# Designing a nanobody against the toxin RelE

The target is the addiction module toxin RelE from Streptomyces.

Target sequence: MSEAFFSDAAEKILRELTRSEQAAVESVRRALEDDPDPEHARGLPDADPRSESHVVELLPEQTGGRGISVVYRYSQDLDAALILWLIAGP

Starting nanobody: EVQLVESGGGLVQPGGSLTLSCAASGFSFLFDLMAWYRQAPGKKRELVAGVLDDGDTFYMDSVKGRFTISRDNAKNSVYLQMNSLRAEDTAVYYCAAGSEEDPSKLYWGQGTLVTVSS

Co-folded model of the target and the binder:
């Protein structure tokens, strides 16, 4: 089963979000653990081949607040995702 | 007093190219995250691309393969190379930056307008 974690920076941002925004971000973290297939985490076929980071976009209607970009990196060797940054809004 | 200043916007025809630049000043160390956002009239500001301090990049799906983000750490600057421009790329483009020392505090520029029109 995949593991998903927040970086220190992402945790600091998370604590500043509203409860509904936090819940939406936690749903993304759980989705990364529940689906061990990294294919849905990859970019489109013509993406920069050196890019190892990925982004999940949460819309304001999904968060109950601001739109949030969830930036994460996945390690296939460790079967683990690290959420590197949360970008809320504007 | 951190300041981010965008430049390079303008009017360009469909299929054309532009390079946007963003220079940071008033900051004594490198940002851990630099990114470009855009806002079209009547729409919410949306992420376009970002780059981390280790050089790794990420893009929204609609610009992958057309846009390239890069950074110059010596100048504390970020660039967006925009190729194969379309009318839907018309927007005010904003530079954003964040530091792991206070990651909840994003710095934003004032924006540079890109118009893609015949």

All structures and binding effects described here are computed predictions, not measurements.

## Threonine 57 to arginine

Changing the binder's threonine 57 to arginine in CDR2 (numbering is sequential along each chain) gives a predicted gain, and this mutant becomes the current lead. Thr57 makes a backbone hydrogen bond to target Ser51. Arginine keeps it and also lies against the target's loop residues Asp48, Arg50 and Ser51, while binder Tyr59 gains a hydrogen bond to Asp48. The added contact seems to outweigh having two positively charged arginines close together.

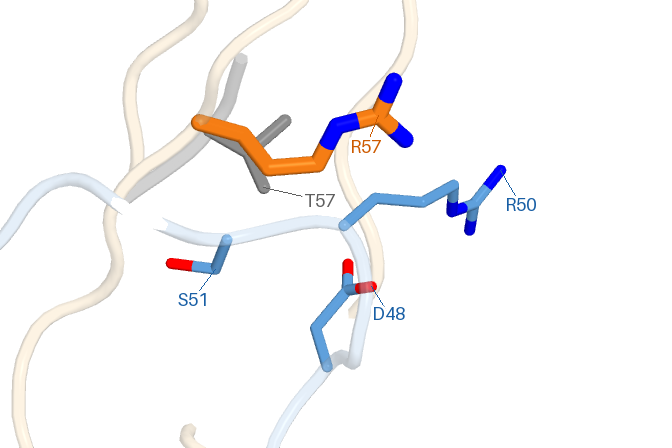
Threonine 57 to arginine, with the old side chain gray, the new one orange, and target Asp48, Arg50 and Ser51 blue. Each close-up shows one of several predicted models, with close polar atoms joined by dashes; the text counts only contacts that most of the models share.

## Arginine 57 to tryptophan

The arginine 57 to tryptophan mutant is predicted to bind worse, so Arg57 stays. No reliable binding pose emerges, leaving the new contacts unknown. A rigid ring may be less able than flexible arginine to follow the target's loop.

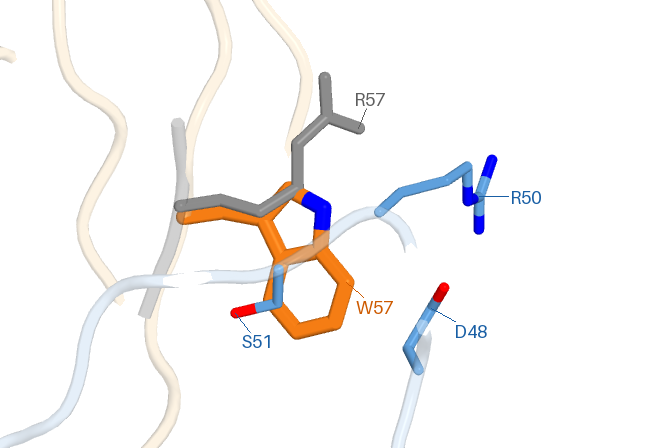
Arginine 57 to tryptophan beside target Asp48, Arg50 and Ser51.

## Leucine 33 to valine

In CDR1, leucine 33 to valine brings a large predicted loss and is dropped. Leu33 rests against target Trp85, whereas the mutant cannot be placed with confidence. Valine is also hydrophobic but is one carbon shorter, so reach may matter here.

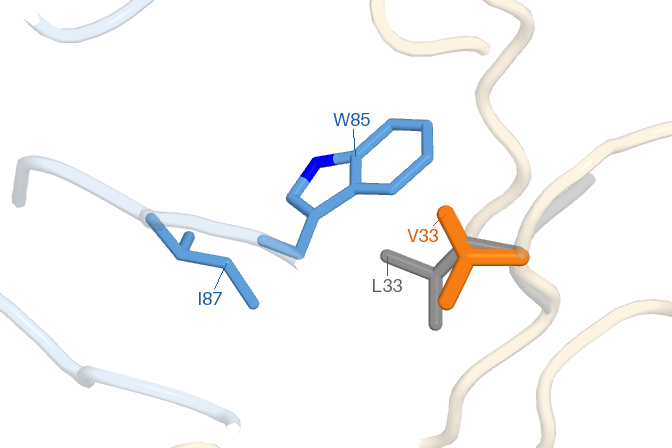
Leucine 33 to valine, laid onto the earlier design's pose, with target Trp85 and Ile87.

## Phenylalanine 58 to tryptophan

Changing phenylalanine 58 to tryptophan in CDR2 is predicted to impair binding, and the current lead stands. Both rings contact target Ser53, Val55 and Val71. Farther away, binder Lys64 loses a salt bridge to target Glu39, and binder Glu100 loses a backbone hydrogen bond to target Lys12. Accommodating the larger ring may shift the whole nanobody.

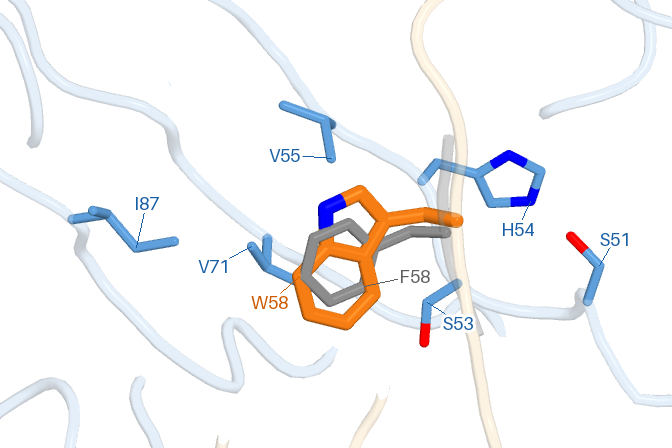
Phenylalanine 58 to tryptophan among target residues including Ser53, Val55 and Val71.

## Arginine 57 to threonine and serine 104 to glycine

Pairing arginine 57 to threonine with serine 104 to glycine in CDR3 produces a predicted loss, and the pair is set aside. Thr57 gives up arginine's packing along the target loop, and Gly104 lacks serine's hydrogen bond to target Glu16. New contacts, including a salt bridge from binder Glu100 to target Lys12, apparently do not compensate. This comparison alone cannot apportion the loss.

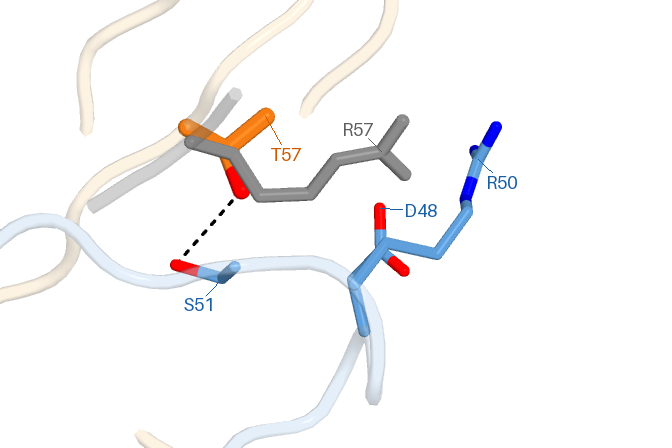
Arginine 57 to threonine with target Asp48, Arg50 and Ser51.

## Phenylalanine 58 to tyrosine and glycine 98 to glutamine

A mutant combining phenylalanine 58 to tyrosine with glycine 98 to glutamine in CDR3 is predicted to bind worse, and neither substitution is kept. In the current lead, Phe58 covers target Val55 and Val71, while Gly98 just grazes target Trp85. Both substitutions add polar bulk, but the mutant's pose is uncertain and either could be responsible.

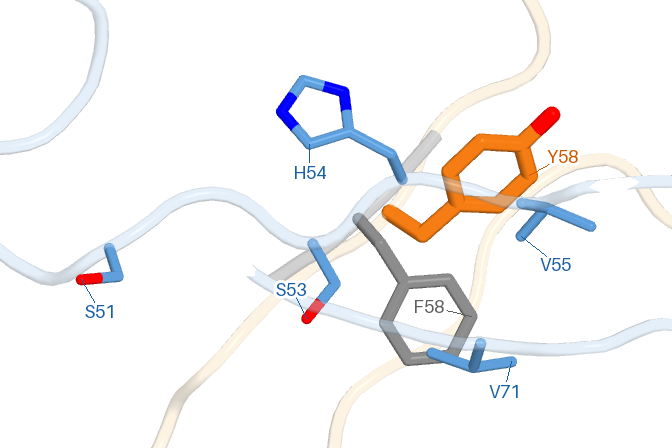
Phenylalanine 58 to tyrosine near target Ser53, Val55 and Val71.

## Aspartate 56 to histidine

Aspartate 56 to histidine, in CDR2, is predicted to impair binding severely, so aspartate remains. Asp56 forms a salt bridge with target Arg73 and hydrogen bonds to the target's Ser53 side chain and the backbone of Glu52 and Ser53. The mutant has no dependable pose. Histidine, larger and mostly neutral, probably cannot sustain a network built around a compact negative charge.

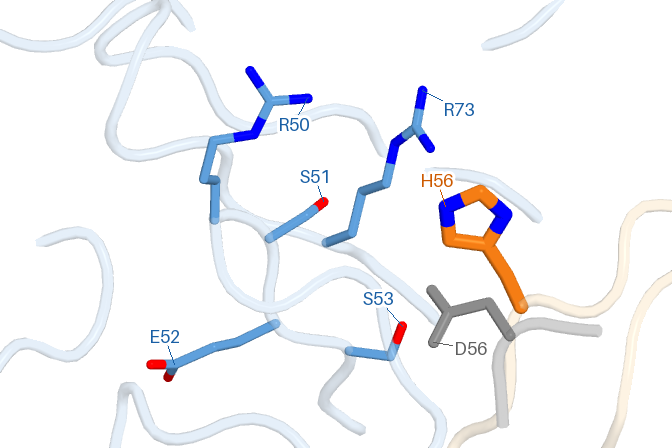
Aspartate 56 to histidine with target Glu52, Ser53 and Arg73.

## Phenylalanine 58 to asparagine

With phenylalanine 58 to asparagine, the nanobody is predicted to bind far worse, and Phe58 is retained. The complex is too uncertain for its contacts to be read. A small polar amide is presumably a poor replacement for a ring covering target Val55 and Val71.

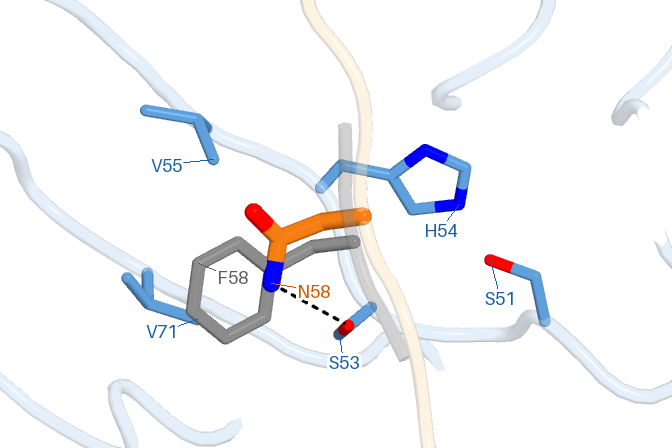
Phenylalanine 58 to asparagine beside target Ser53, Val55 and Val71.

## Leucine 52 to valine

Shortening leucine 52 to valine in CDR2 gives a predicted loss and is not carried forward. Leucine only brushes target Ser53, Arg73 and Leu84, and valine sits just as loosely by Val71, Leu84 and Trp85. The cost may lie with its binder neighbours: Asp54 loses its salt bridge to target Arg73, and Asp56 its hydrogen bond to the backbone of target Glu52.

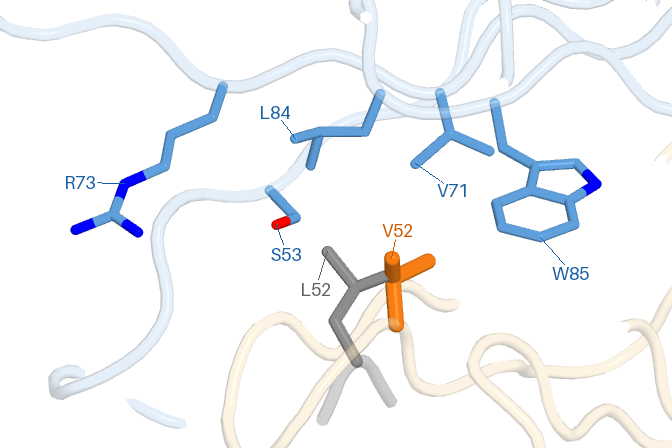
Leucine 52 to valine with target Ser53, Val71, Arg73, Leu84 and Trp85.

## Leucine 52 to phenylalanine

Enlarging leucine 52 to phenylalanine is predicted to improve binding, making this mutant the current lead. Where leucine hardly reached the target, the ring settles against Val71, Leu84 and Trp85 on its strands. Binder Met60 also gains contact with target Val55. Better filling of this hydrophobic patch is the likely benefit.

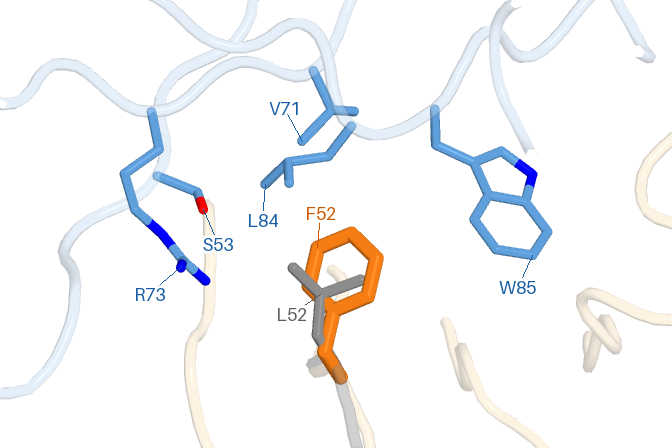
Leucine 52 to phenylalanine with target Ser53, Val71, Arg73, Leu84 and Trp85.

## Glycine 98 to glutamate

Glycine 98 to glutamate causes a large predicted loss, so glycine is kept. Gly98 lies at the edge of target Trp85, and the mutant yields no trustworthy pose. There may be little room for a side chain here, particularly a charged one beside a hydrophobic surface.

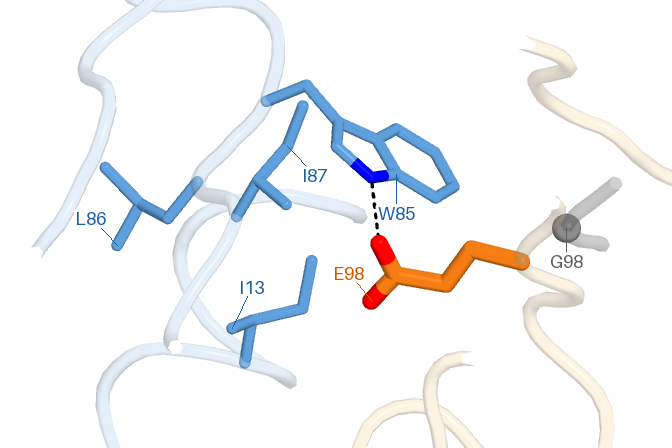
Glycine 98 to glutamate near target Ile13, Trp85, Leu86 and Ile87.

## Serine 99 to threonine

The CDR3 substitution serine 99 to threonine yields a predicted gain and enters the current lead. Threonine adds a methyl group, yet both residues only skim target Trp85 and no contact changes elsewhere. The contacts do not explain this result.

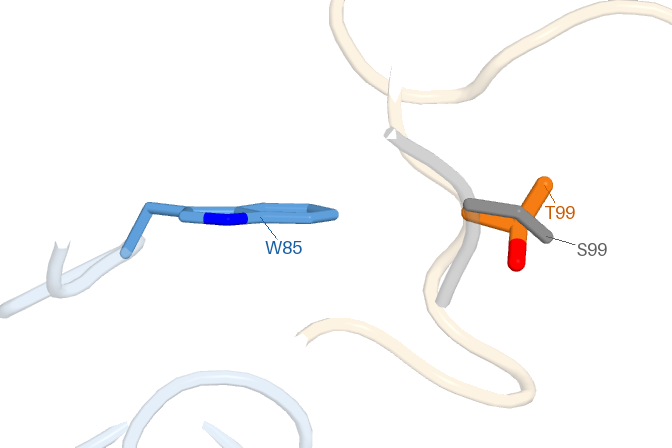
Serine 99 to threonine beside target Trp85.

## Phenylalanine 52 to leucine and glutamate 101 to tryptophan

Together, phenylalanine 52 to leucine and glutamate 101 to tryptophan in CDR3 are predicted to impair binding, and both are discarded. Leucine gives up the ring's packing against target Val71 and Leu84, while Trp101, like Glu101, has only marginal contact with target Lys12. The loss fits the earlier preference for Phe52, but the effect of Trp101 is not isolated.

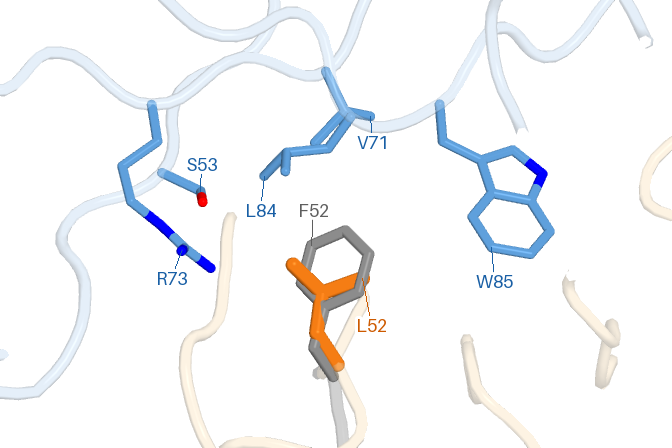
Phenylalanine 52 to leucine with target Ser53, Val71, Arg73, Leu84 and Trp85.

## Phenylalanine 52 to tryptophan

Taking phenylalanine 52 to tryptophan results in a predicted loss, leaving Phe52 in place. Tryptophan hydrogen bonds to target Ser53 and contacts Leu84 and Trp85, but no longer covers Val71. Binder Asp54 also loses its salt bridge to target Arg73, and binder Asp32 its contact with target Trp85. The site seems to have a preferred size, with valine and leucine too small and tryptophan large enough to disturb its neighbours.

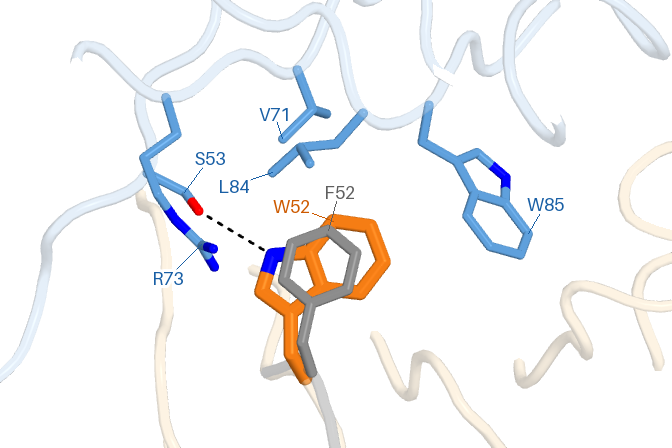
Phenylalanine 52 to tryptophan with target Ser53, Val71, Arg73, Leu84 and Trp85.

## Proline 103 to methionine

Changing proline 103 to methionine in CDR3 is predicted to impair binding greatly, and proline stays. Pro103 nestles between target Trp85 and the helix residues Ala9, Lys12 and Ile13. Methionine keeps these contacts except Lys12, to which binder Glu100 also loses its backbone hydrogen bond. These changes look modest for so large an effect, suggesting that proline's rigidity also helps shape the loop.

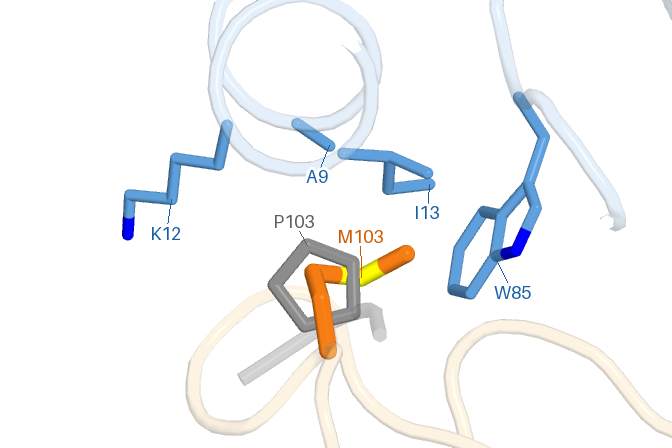
Proline 103 to methionine with target Ala9, Lys12, Ile13 and Trp85.

## Threonine 99 to serine and serine 104 to glycine

The mutant carrying threonine 99 to serine and serine 104 to glycine is predicted to bind better and becomes the current lead. Position 99 still only skims target Trp85, and Gly104 gives up the hydrogen bond to target Glu16. Binder Leu33 gains contact with target Ile87, and framework residues Tyr37 and Arg45 with target Pro90, although some contacts with target Ser53 and Lys12 disappear.

With Ser99 restored, this mutant differs only by Gly104 from the lead that first carried Phe52, which it also surpasses. Glycine therefore earns the credit in that background, perhaps by letting CDR3 settle differently. Its earlier pairing with Thr57 may have suffered from removing Arg57.

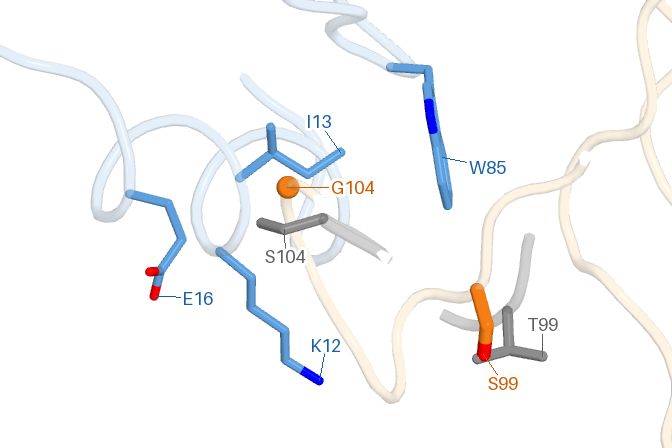
Serine 104 to glycine and threonine 99 to serine with target Lys12, Ile13, Glu16 and Trp85.

## Leucine 33 to valine alongside Phe52 and Gly104

In this background, leucine 33 to valine gives a large predicted loss and is rejected. Leu33 lies against target Trp85 and Ile87, whereas the mutant adopts a different pose in which Val33 meets target Leu78. Similar outcomes in two backgrounds suggest that leucine's reach helps hold the nanobody in position.

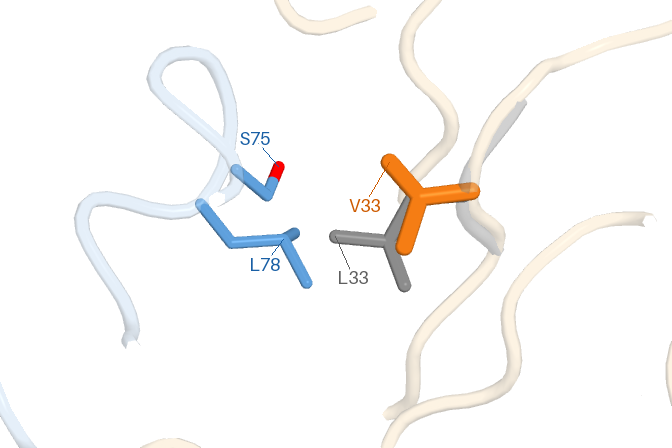
Leucine 33 to valine, with the old binder laid onto the new pose, near target Ser75 and Leu78.

## The resulting design

The best design overall carries threonine 57 to arginine, leucine 52 to phenylalanine and serine 104 to glycine. It is predicted to bind far better than the starting nanobody, and its interface is modelled with confidence.

Final nanobody: EVQLVESGGGLVQPGGSLTLSCAASGFSFLFDLMAWYRQAPGKKRELVAGVFDDGDRFYMDSVKGRFTISRDNAKNSVYLQMNSLRAEDTAVYYCAAGSEEDPGKLYWGQGTLVTVSS

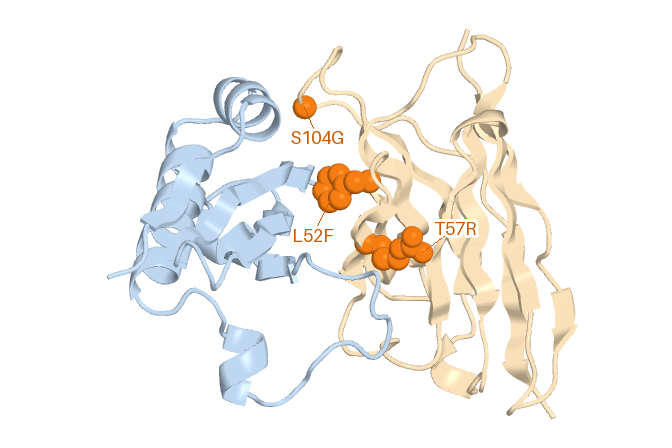
The whole final complex, with the target pale blue, the binder pale orange, and side chains that differ from the start as orange spheres.

## What RelE wants from a binder

The predictions favor closely sized hydrophobic side chains over the target's strands: binder Leu33 on Trp85 and Ile87, Phe52 on Val71, Leu84 and Trp85, and Phe58 on Val55 and Val71. Beside this patch, they favor negative charge facing target Arg73, supplied by binder Asp54 and Asp56, and a long, flexible Arg57 along the target's Arg50 and Ser51. In CDR3, they favor Pro103 against the target helix and glycine at positions 98 and 104.

The substitutions to avoid, by these predictions, are shortening binder residue 33 or 52, placing tryptophan at 52, 57 or 58, putting a small polar residue at 58, exchanging Asp56 for histidine or Pro103 for methionine, and introducing glutamate at 98.